# Editing an antibody Fv against a YybH family protein

The starting design was an antibody Fv modelled against a YybH family protein from Alphaproteobacteria, possibly a single domain of it.

Target sequence: MRHGDATFNQGDAKTVASLYIDDAMLLPPTHDVIEGTAGIEQFFTGVIGSGATDHTLQPIRIVEDDDTVVAAARWTAKGKDQDGVATTFQGMATHVFEKQDDGSLKLGLHTFN

Starting design: VH: DVQLQESGPGLVKPSQSLSLTCSVTGYSITSGKFWNWIRQFPGNKLEWMGYISYKGKTLYNPSLKNRVSITRDTSKNQFFLKLNSVTAEDTARYYCTRIHRLIMYWGQGTLVTVSA VL: DIVMTQSQKFMSTSVGDRVSITCKASQNVLVFVAWYQQKPGQSPKLLIYSAITRHTGVPDRFTGSGSGTDFTLTINNMKSEDLADYFCQQTFDALRTFGAGTKLELK

Computed backbone of the complex, before any changes:
Amino acid sequence: MRHGDATFNQGDAKTVASLYIDDAMLLPPTHDVIEGTAGIEQFFTGVIGSGATDHTLQPIRIVEDDDTVVAAARWTAKGKDQDGVATTFQGMATHVFEKQDDGSLKLGLHTFN
Amino acid sequence: DVQLQESGPGLVKPSQSLSLTCSVTGYSITSGKFWNWIRQFPGNKLEWMGYISYKGKTLYNPSLKNRVSITRDTSKNQFFLKLNSVTAEDTARYYCTRIHRLIMYWGQGTLVTVSA
Amino acid sequence: DIVMTQSQKFMSTSVGDRVSITCKASQNVLVFVAWYQQKPGQSPKLLIYSAITRHTGVPDRFTGSGSGTDFTLTINNMKSEDLADYFCQQTFDALRTFGAGTKLELK
């Protein structure tokens, strides 16, 4: 079950960023608006560098039309709280995929809390 | 409803080219979708061969790129598979399919045997 | 290429059983896996797409789960008409790839 995000769990922010379109938007719990794959790579470099591991996604609902797929999911990750105590972080995520001209999917919008 | 029907010779000699037609009814192949060829070998292994998109763009399985081409005739609402230099290992049931969003819809399939 | 591995080629089962068929992707495909059922002489029939979504007309005893690299098709209360080959497919990359299949057989 928790093997579903091997790219994140391998600690490779560049590979994670490659899942996004060039002008993608990431809306993390910090309330920053992060645009572009360079900013997204930098964000996930920071997340991985803080010790976040064992990221998992548990899909709830998939809705799609001709050009777009929207996936709602629960996420979890292991890390340390502000006191350095090992803990499991969790939340909800929405991924909005855009279908590429070759029929592949890339993330255009990603929000999580 | 959209229908896909494969047609073409059921027997092809080694070293020749395999040519198949997919006739589409109920939807124009230029209005949308991805129009694919998939084959299934004896023993049930499935292999995606490639597509032609509604815009006419093609993509081929790299394992077949030197031998496969997919074309279309939009006036007949048909798309075609050509596979060159066939051997007995190309014996399979060939399906044409369409992809709408993430859903693949299959034709009935046609058996092609490569034999002298 | 994204390799889809179904480690069980055959599974023996009985009517009424709960059966779980697994599929592993060689890299992260998020939720983009489809499951097909195929009976002799027929084309593959779509059961599940996007890992969890049942296709129209598929009985609710068929459920899909998983994300990332590990996916499962579960048949609850197996029926004799469920004896078939089952294939997973990743639908994330345009270069579609399939598992080698799992055949359900009666004990």
């Amino acid at each position: 079950m928790r093997h579903g995000d091997a790219t994140f769990n391998q600690g490779d922010a560049k590979t994670v960023a490659s899942l996004y379109i060039d002008d993608a938007m990431l809306l993390p719990p910090t309330h920053d608006v992060i645009e572009g794959t360079a900013g997204i790579e930098q964000f996930f470099t920071g997340v991985i560098g803080s010790g976040a591991t064992d990221h998992t996604l548990q899909p709830i609902r998939i809705v799609e039309d001709d050009d777009t797929v929207v996936a709602a999911a629960r996420w979890t990750a292991k890390g340390k709280d502000q006191d350095g105590v090992a803990t499991t972080f969790q939340g909800m995520a929405t991924h909005v995929f855009e279908k590429q001209d070759d029929g592949s999917l890339k993330l255009g919008l990603h929000t999580f809390n | 409803d959209v229908q896909l029907q494969e047609s073409g010779p059921g027997l092809v000699k080694p070293s020749q080219s395999l040519s198949l037609t997919c006739s589409v009814t109920g939807y124009s192949i230029t209005s949308g979708k991805f129009w694919n060829w998939i084959r299934q070998f004896p023993g049930n292994k499935l292999e995606w061969m490639g597509y032609i998109s509604y815009k006419g763009k093609t993509l081929y399985n790299p394992s077949l790129k030197n031998r496969v081409s997919i074309t279309r005739d939009t006036s007949k609402n048909q798309f075609f598979l050509k596979l060159n230099s066939v051997t007995a290992e190309d014996t399979a049931r060939y399906y044409c399919t369409r992809i709408h969003r993430l859903i693949m819809y299959w034709g009935q399939g046609t058996l092609v045997t490569v034999s002298a | 290429d994204i390799v889809m591995t179904q480690s069980q080629k055959f599974m023996s089962t009985s009517v009424g059983d709960r059966v779980s068929i697994t599929c592993k992707a060689s890299q992260n495909v998020l939720v983009f896996v489809a499951w097909y059922q195929q009976k002799p002489g027929q084309s593959p029939k779509l059961l599940i797409y996007s890992a969890i979504t049942r296709h129209t007309g598929v009985p609710d005893r068929f459920t899909g789960s998983g994300s990332g690299t590990d996916f499962t098709l579960t048949i609850n209360n197996m029926k004799s008409e469920d004896l078939a080959d089952y294939f997973c497919q990743q639908t994330f990359d345009a270069l579609r790839t399939f598992g080698a299949g799992t055949k359900l057989e009666l004990k």

All structures and binding outcomes here came from computation, not experiment. Numbering is sequential along each chain; binder residues are marked heavy or light, and the others are the target's.

The light chain lay across the target's strands, touching Pro59, Ile62, Val69, Phe97 and Leu105. Heavy CDR-H3 met Glu64 and its acidic neighbours, while CDR-H1 and CDR-H2 reached the Asp102 loop. Each design was built on, and compared with, the best so far, called the template.

## Heavy L59S, light F32L and light I52V

Heavy Leu59 had no stable contact, light Phe32 rested on target Val69, Phe97 and Leu105, and light Ile52 touched Pro59 and Ile60. Together the edits were predicted to be damaging. No reliable pose emerged; shrinking two hydrophobic contacts may have contributed.

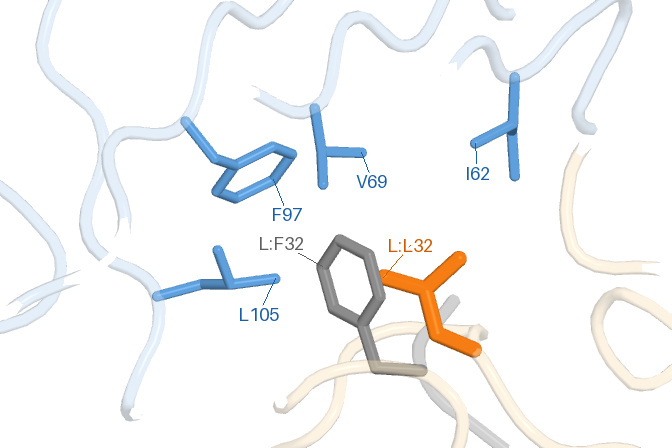
Light F32L near Ile62, Val69, Phe97 and Leu105, with the old side chain gray, the new orange and target residues blue. In every panel, a dashed line is a polar contact in that particular model; the text counts only contacts that most of the models share.

## Light N28L

Light Asn28, in CDR-L1, hydrogen-bonded to target Asp5. Leucine here was predicted to be highly advantageous, and this design became the template. It lost the bond but lay against Asp5, Thr7 and Leu19, probably burying more nonpolar surface in this setting.

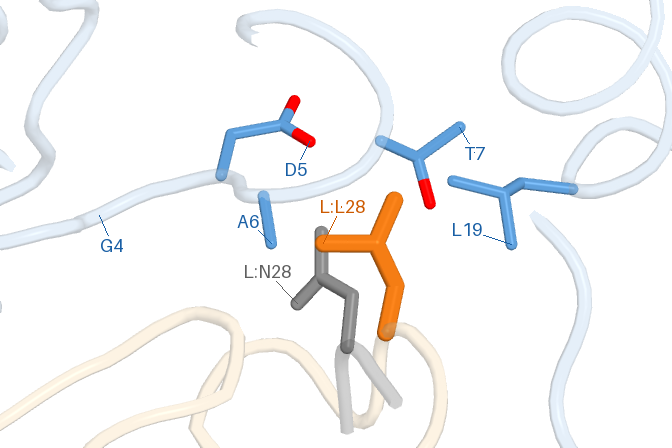
Light N28L near target Asp5, Thr7 and Leu19.

## Heavy R101N, light F92E and light A94Q

Heavy Arg101 bonded to the target's Glu64 backbone and touched Asp65. In CDR-L3, light Phe92 contacted Leu19 and Leu105, pairing backbones with the latter, and light Ala94 touched Asp102. The prediction for this combination was damaging. The binder shifted: heavy Asn101 bonded to the Ile62 and Glu64 backbones, light Gln94 paired with Gly103, and light Glu92 only grazed Leu105. A charge facing leucine may have been costly, though no edit was isolated.

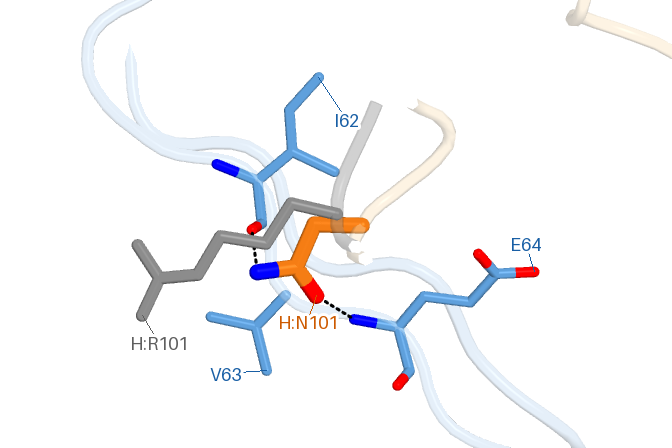
Heavy R101N near target Ile62, Val63 and Glu64, with the designs superposed.

## Heavy L102Q

Heavy Leu102 leaned on target Glu64 and bonded to it through its own backbone. Glutamine was predicted to be damaging. It bonded to Glu64 and touched Ile62, but the pose moved, and heavy Phe34 and heavy Tyr51 lost contacts with the Asp102 loop. The polar side chain apparently favored a poorer placement.

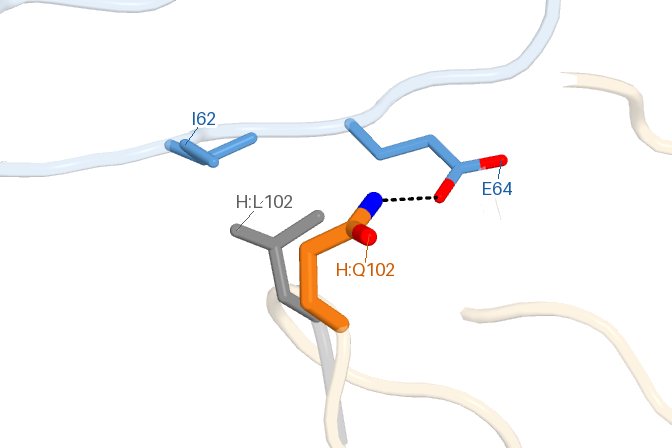
Heavy L102Q near target Ile62 and Glu64, with the designs superposed.

## Light F92W

Light Phe92 sat against target Leu19 and Leu105, with a backbone bond to Leu105. Enlarging it was predicted to be severely damaging. The complex had no dependable pose, suggesting that an indole was too bulky here.

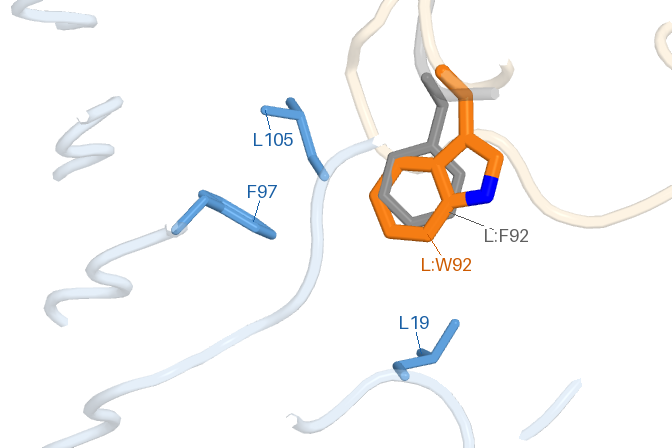
Light F92W near target Leu19, Phe97 and Leu105.

## Heavy R101Y, heavy L102N and light F32L

Both heavy residues held target Glu64, while light Phe32 covered Val69, Phe97 and Leu105. Heavily damaging was the prediction for this set, and its placement was uncertain. Both designs containing light F32L lacked a trustworthy pose, which cast suspicion on that edit without isolating it.

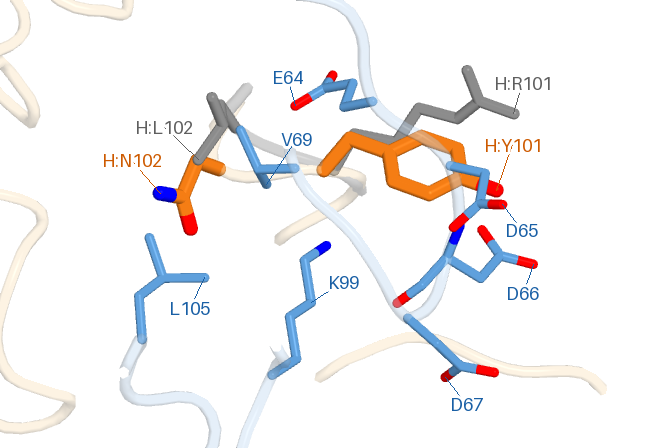
Heavy R101Y and L102N overlaid on the template's pose, near target Glu64, Asp65, Asp66 and Val69.

## Heavy F34L, heavy Y51S and light D93N

Heavy Phe34 touched target Asp102 and Gly103, heavy Tyr51 bonded to the Asp102 backbone, and light Asp93 brushed Ser104. These edits were predicted to be damaging. Light Asn93 settled against Ser104, but neither smaller heavy residue kept a lasting contact, and the pose shifted. The aromatic pair had probably anchored this loop.

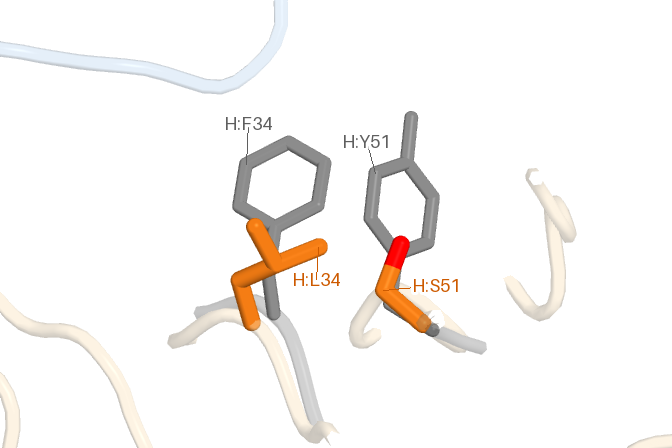
Heavy F34L and Y51S, with the designs superposed and no target residue near enough to draw.

## Heavy R101K

Heavy Arg101 contacted target Glu64 and Asp65. Lysine was predicted to be tolerated, leaving the template unchanged. It merely rested on Glu64, so arginine's hydrogen bond seemed dispensable.

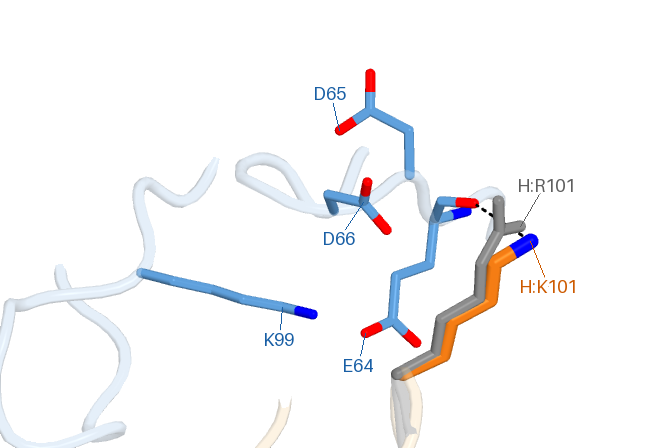
Heavy R101K near target Glu64, Asp65 and Asp66.

## Heavy F34R

Heavy Phe34 lay on target Asp102 and Gly103. Despite the nearby acids, arginine was predicted to be very damaging. No convincing pose formed; a flexible charged chain probably could not replace a flat ring against the loop.

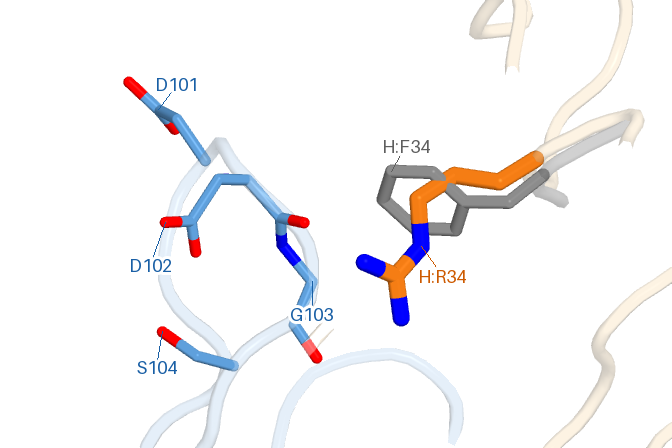
Heavy F34R overlaid on the template's pose, near target Asp101, Asp102 and Gly103.

## Heavy L102H

Heavy Leu102 met target Glu64 with both backbone and side chain. The histidine edit was predicted to be damaging. It kept those contacts and reached Val69 and Leu105, although light Ser67 lost its packing on Leu57. As with glutamine, a polar group may have suited this partly hydrophobic site poorly.

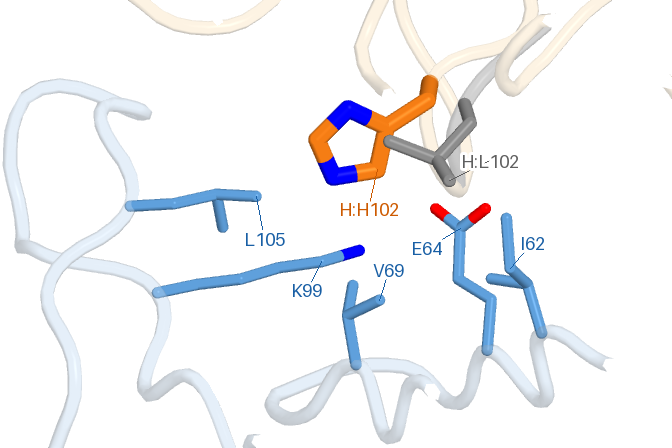
Heavy L102H near target Glu64, Val69 and Leu105.

## Heavy R101G, light L28N and light F92L

Heavy Arg101 touched target Glu64 and Asp65, light Leu28 touched Asp5, Thr7 and Leu19, and light Phe92 touched Leu19 and Leu105. The three edits were predicted to be advantageous, giving a new template. Heavy Gly101 and light Asn28 made only glancing contact, light Leu92 kept the packing and backbone bond with Leu105, and light Ile52 gained Ile62. These contacts did not explain the gain, especially as an earlier helpful edit was reversed, and no single edit could be credited.

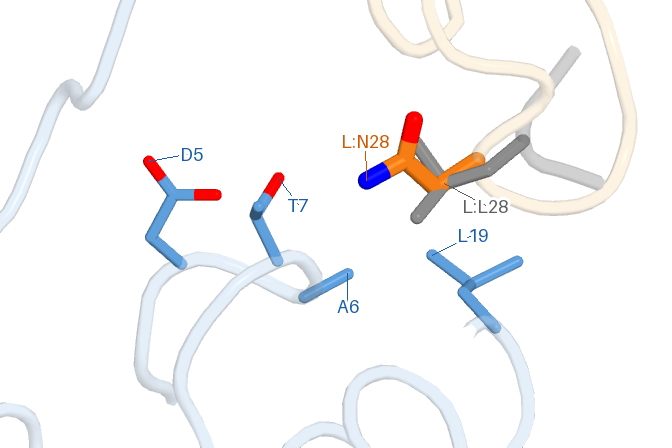
Light L28N near target Asp5, Thr7 and Leu19.

## Light L30F

Light Leu30, in CDR-L1, touched only target Phe97. Prediction marked phenylalanine as advantageous, and this design took over as the template. The ring spanned Leu19, Phe97 and Leu107, while light Ser67 regained Pro59. It likely filled a hydrophobic patch that leucine had only partly covered.

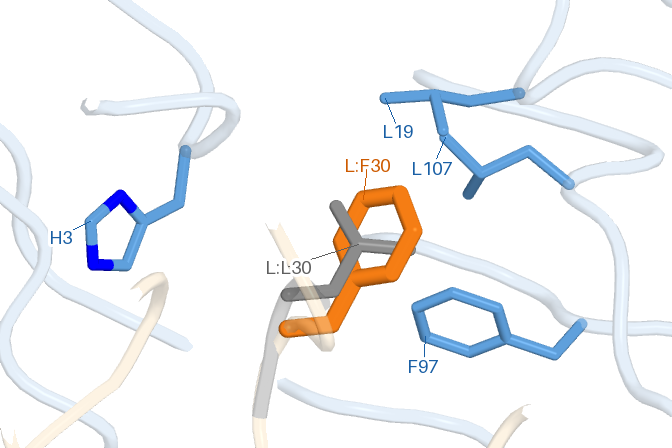
Light L30F near target Leu19, Phe97 and Leu107.

## Heavy G101K

Heavy Gly101 scarcely reached target Glu64 and Lys99. Adding lysine was predicted to be tolerated, and the template stayed. Its contact with Glu64 brought no clear benefit, again suggesting little need for a positive charge here.

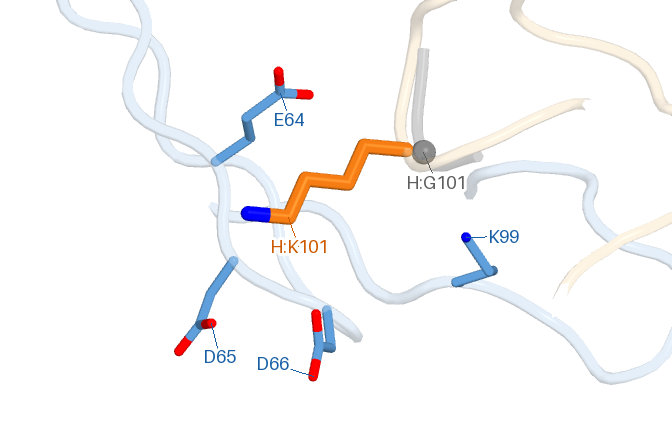
Heavy G101K near target Glu64, Asp65, Asp66 and Lys99.

## Light D93E

Light Asp93 only skimmed target Ser104. The longer acid was predicted to be tolerated but was not retained. It remained just as peripheral, which probably explained the unchanged outcome.

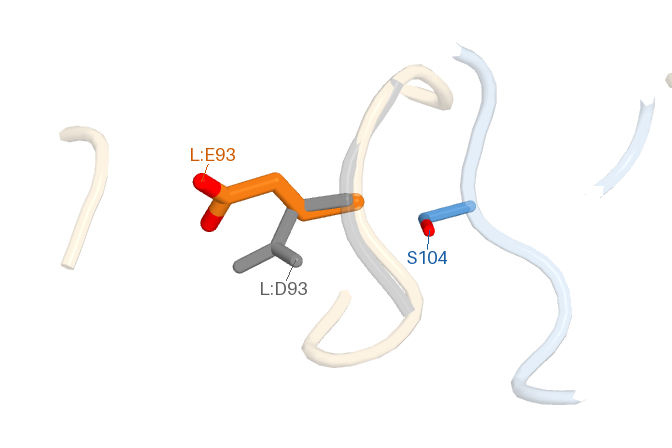
Light D93E near target Ser104.

## Light T53I

Light Thr53, in CDR-L2, made faint contact with target Ile62. Isoleucine was tolerated in the prediction, without displacing the template. It packed against Ile62, perhaps adding little because other light residues already surrounded that side chain.

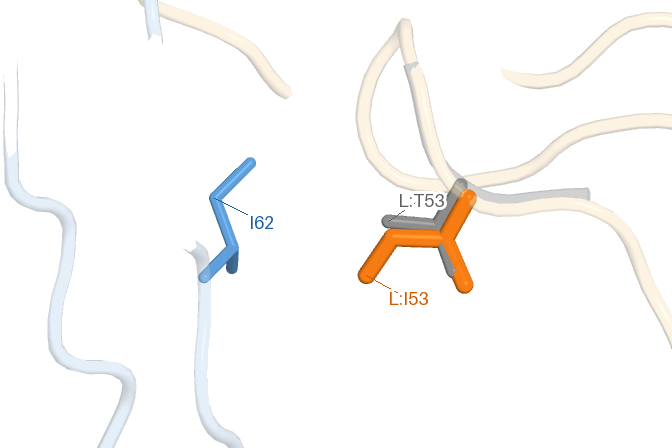
Light T53I near target Ile62.

## Heavy G101D

Heavy Gly101 lay loosely beside target Glu64 and Lys99. Aspartate was predicted to be damaging. It touched Val63 and bonded to the Glu64 backbone in a shifted pose, with heavy Phe34 and heavy Tyr51 losing contacts at the Asp102 loop. Repulsion from Glu64, Asp65 and Asp66 was a plausible cause.

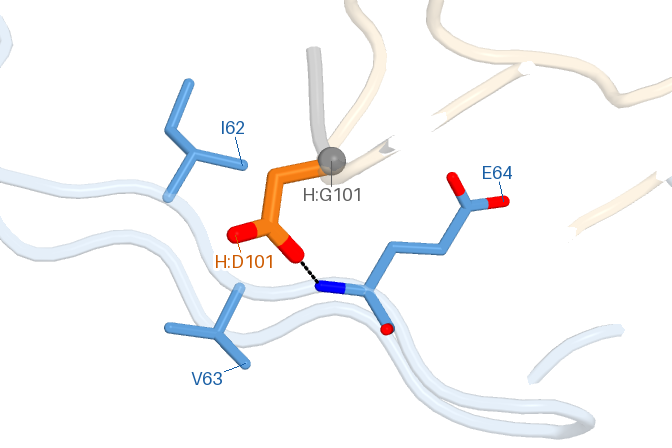
Heavy G101D near target Ile62, Val63 and Glu64, with the designs superposed.

## Light F32W

Light Phe32 fitted against target Val69, Phe97 and Leu105. For tryptophan, the predicted effect was strongly damaging. It kept these partners and added Ile62, but light Ile52 lost Ile62 and light Ser67 lost Pro59. The larger ring may have pushed neighbouring contacts apart.

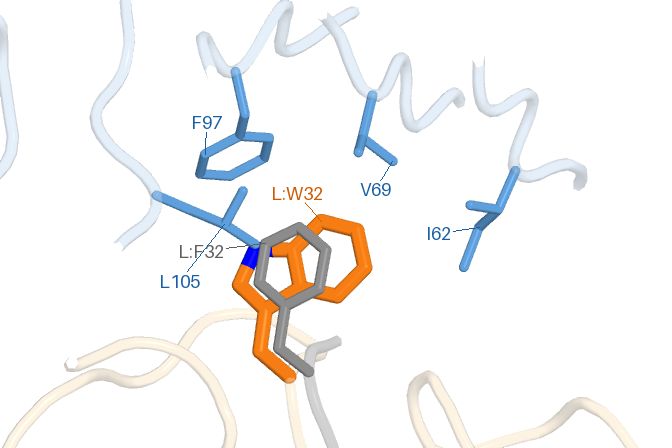
Light F32W near target Ile62, Val69, Phe97 and Leu105.

## The resulting design

The best design was the template made by light L30F, which also carried heavy R101G and light F92L. Its interface was modelled with confidence, and it was predicted to bind far better than the start.

Final design: VH: DVQLQESGPGLVKPSQSLSLTCSVTGYSITSGKFWNWIRQFPGNKLEWMGYISYKGKTLYNPSLKNRVSITRDTSKNQFFLKLNSVTAEDTARYYCTRIHGLIMYWGQGTLVTVSA VL: DIVMTQSQKFMSTSVGDRVSITCKASQNVFVFVAWYQQKPGQSPKLLIYSAITRHTGVPDRFTGSGSGTDFTLTINNMKSEDLADYFCQQTLDALRTFGAGTKLELK

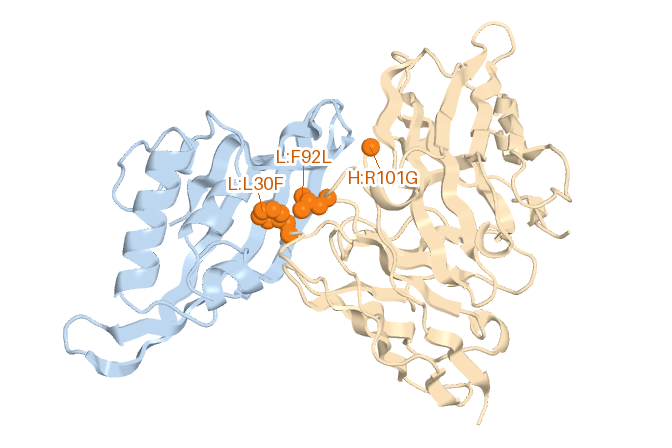
The final complex, with the target pale blue, the binder pale orange and side chains differing from the start as orange spheres.

## What this target wants

The predictions favored well-fitted hydrophobic side chains on the target's strands: phenylalanine at light 30 over Leu19, Phe97 and Leu107, phenylalanine at light 32 over Val69, Phe97 and Leu105, and leucine or phenylalanine at light 92, pairing backbones with Leu105. Light Val31 and light Ile52 covered Pro59 and Ile62. Leucine at light 28 helped in the starting context, though the best design did without it.

On the heavy chain, they favored leucine at 102 beside Glu64, and aromatic residues at 34 and 51 against the Asp102 loop. Heavy 101 accepted glycine, lysine or arginine.

They disfavored tryptophan at light 32 or 92, polar replacements at heavy 102, arginine at heavy 34 and aspartate at heavy 101. Extra contacts tended not to pay when existing ones were displaced.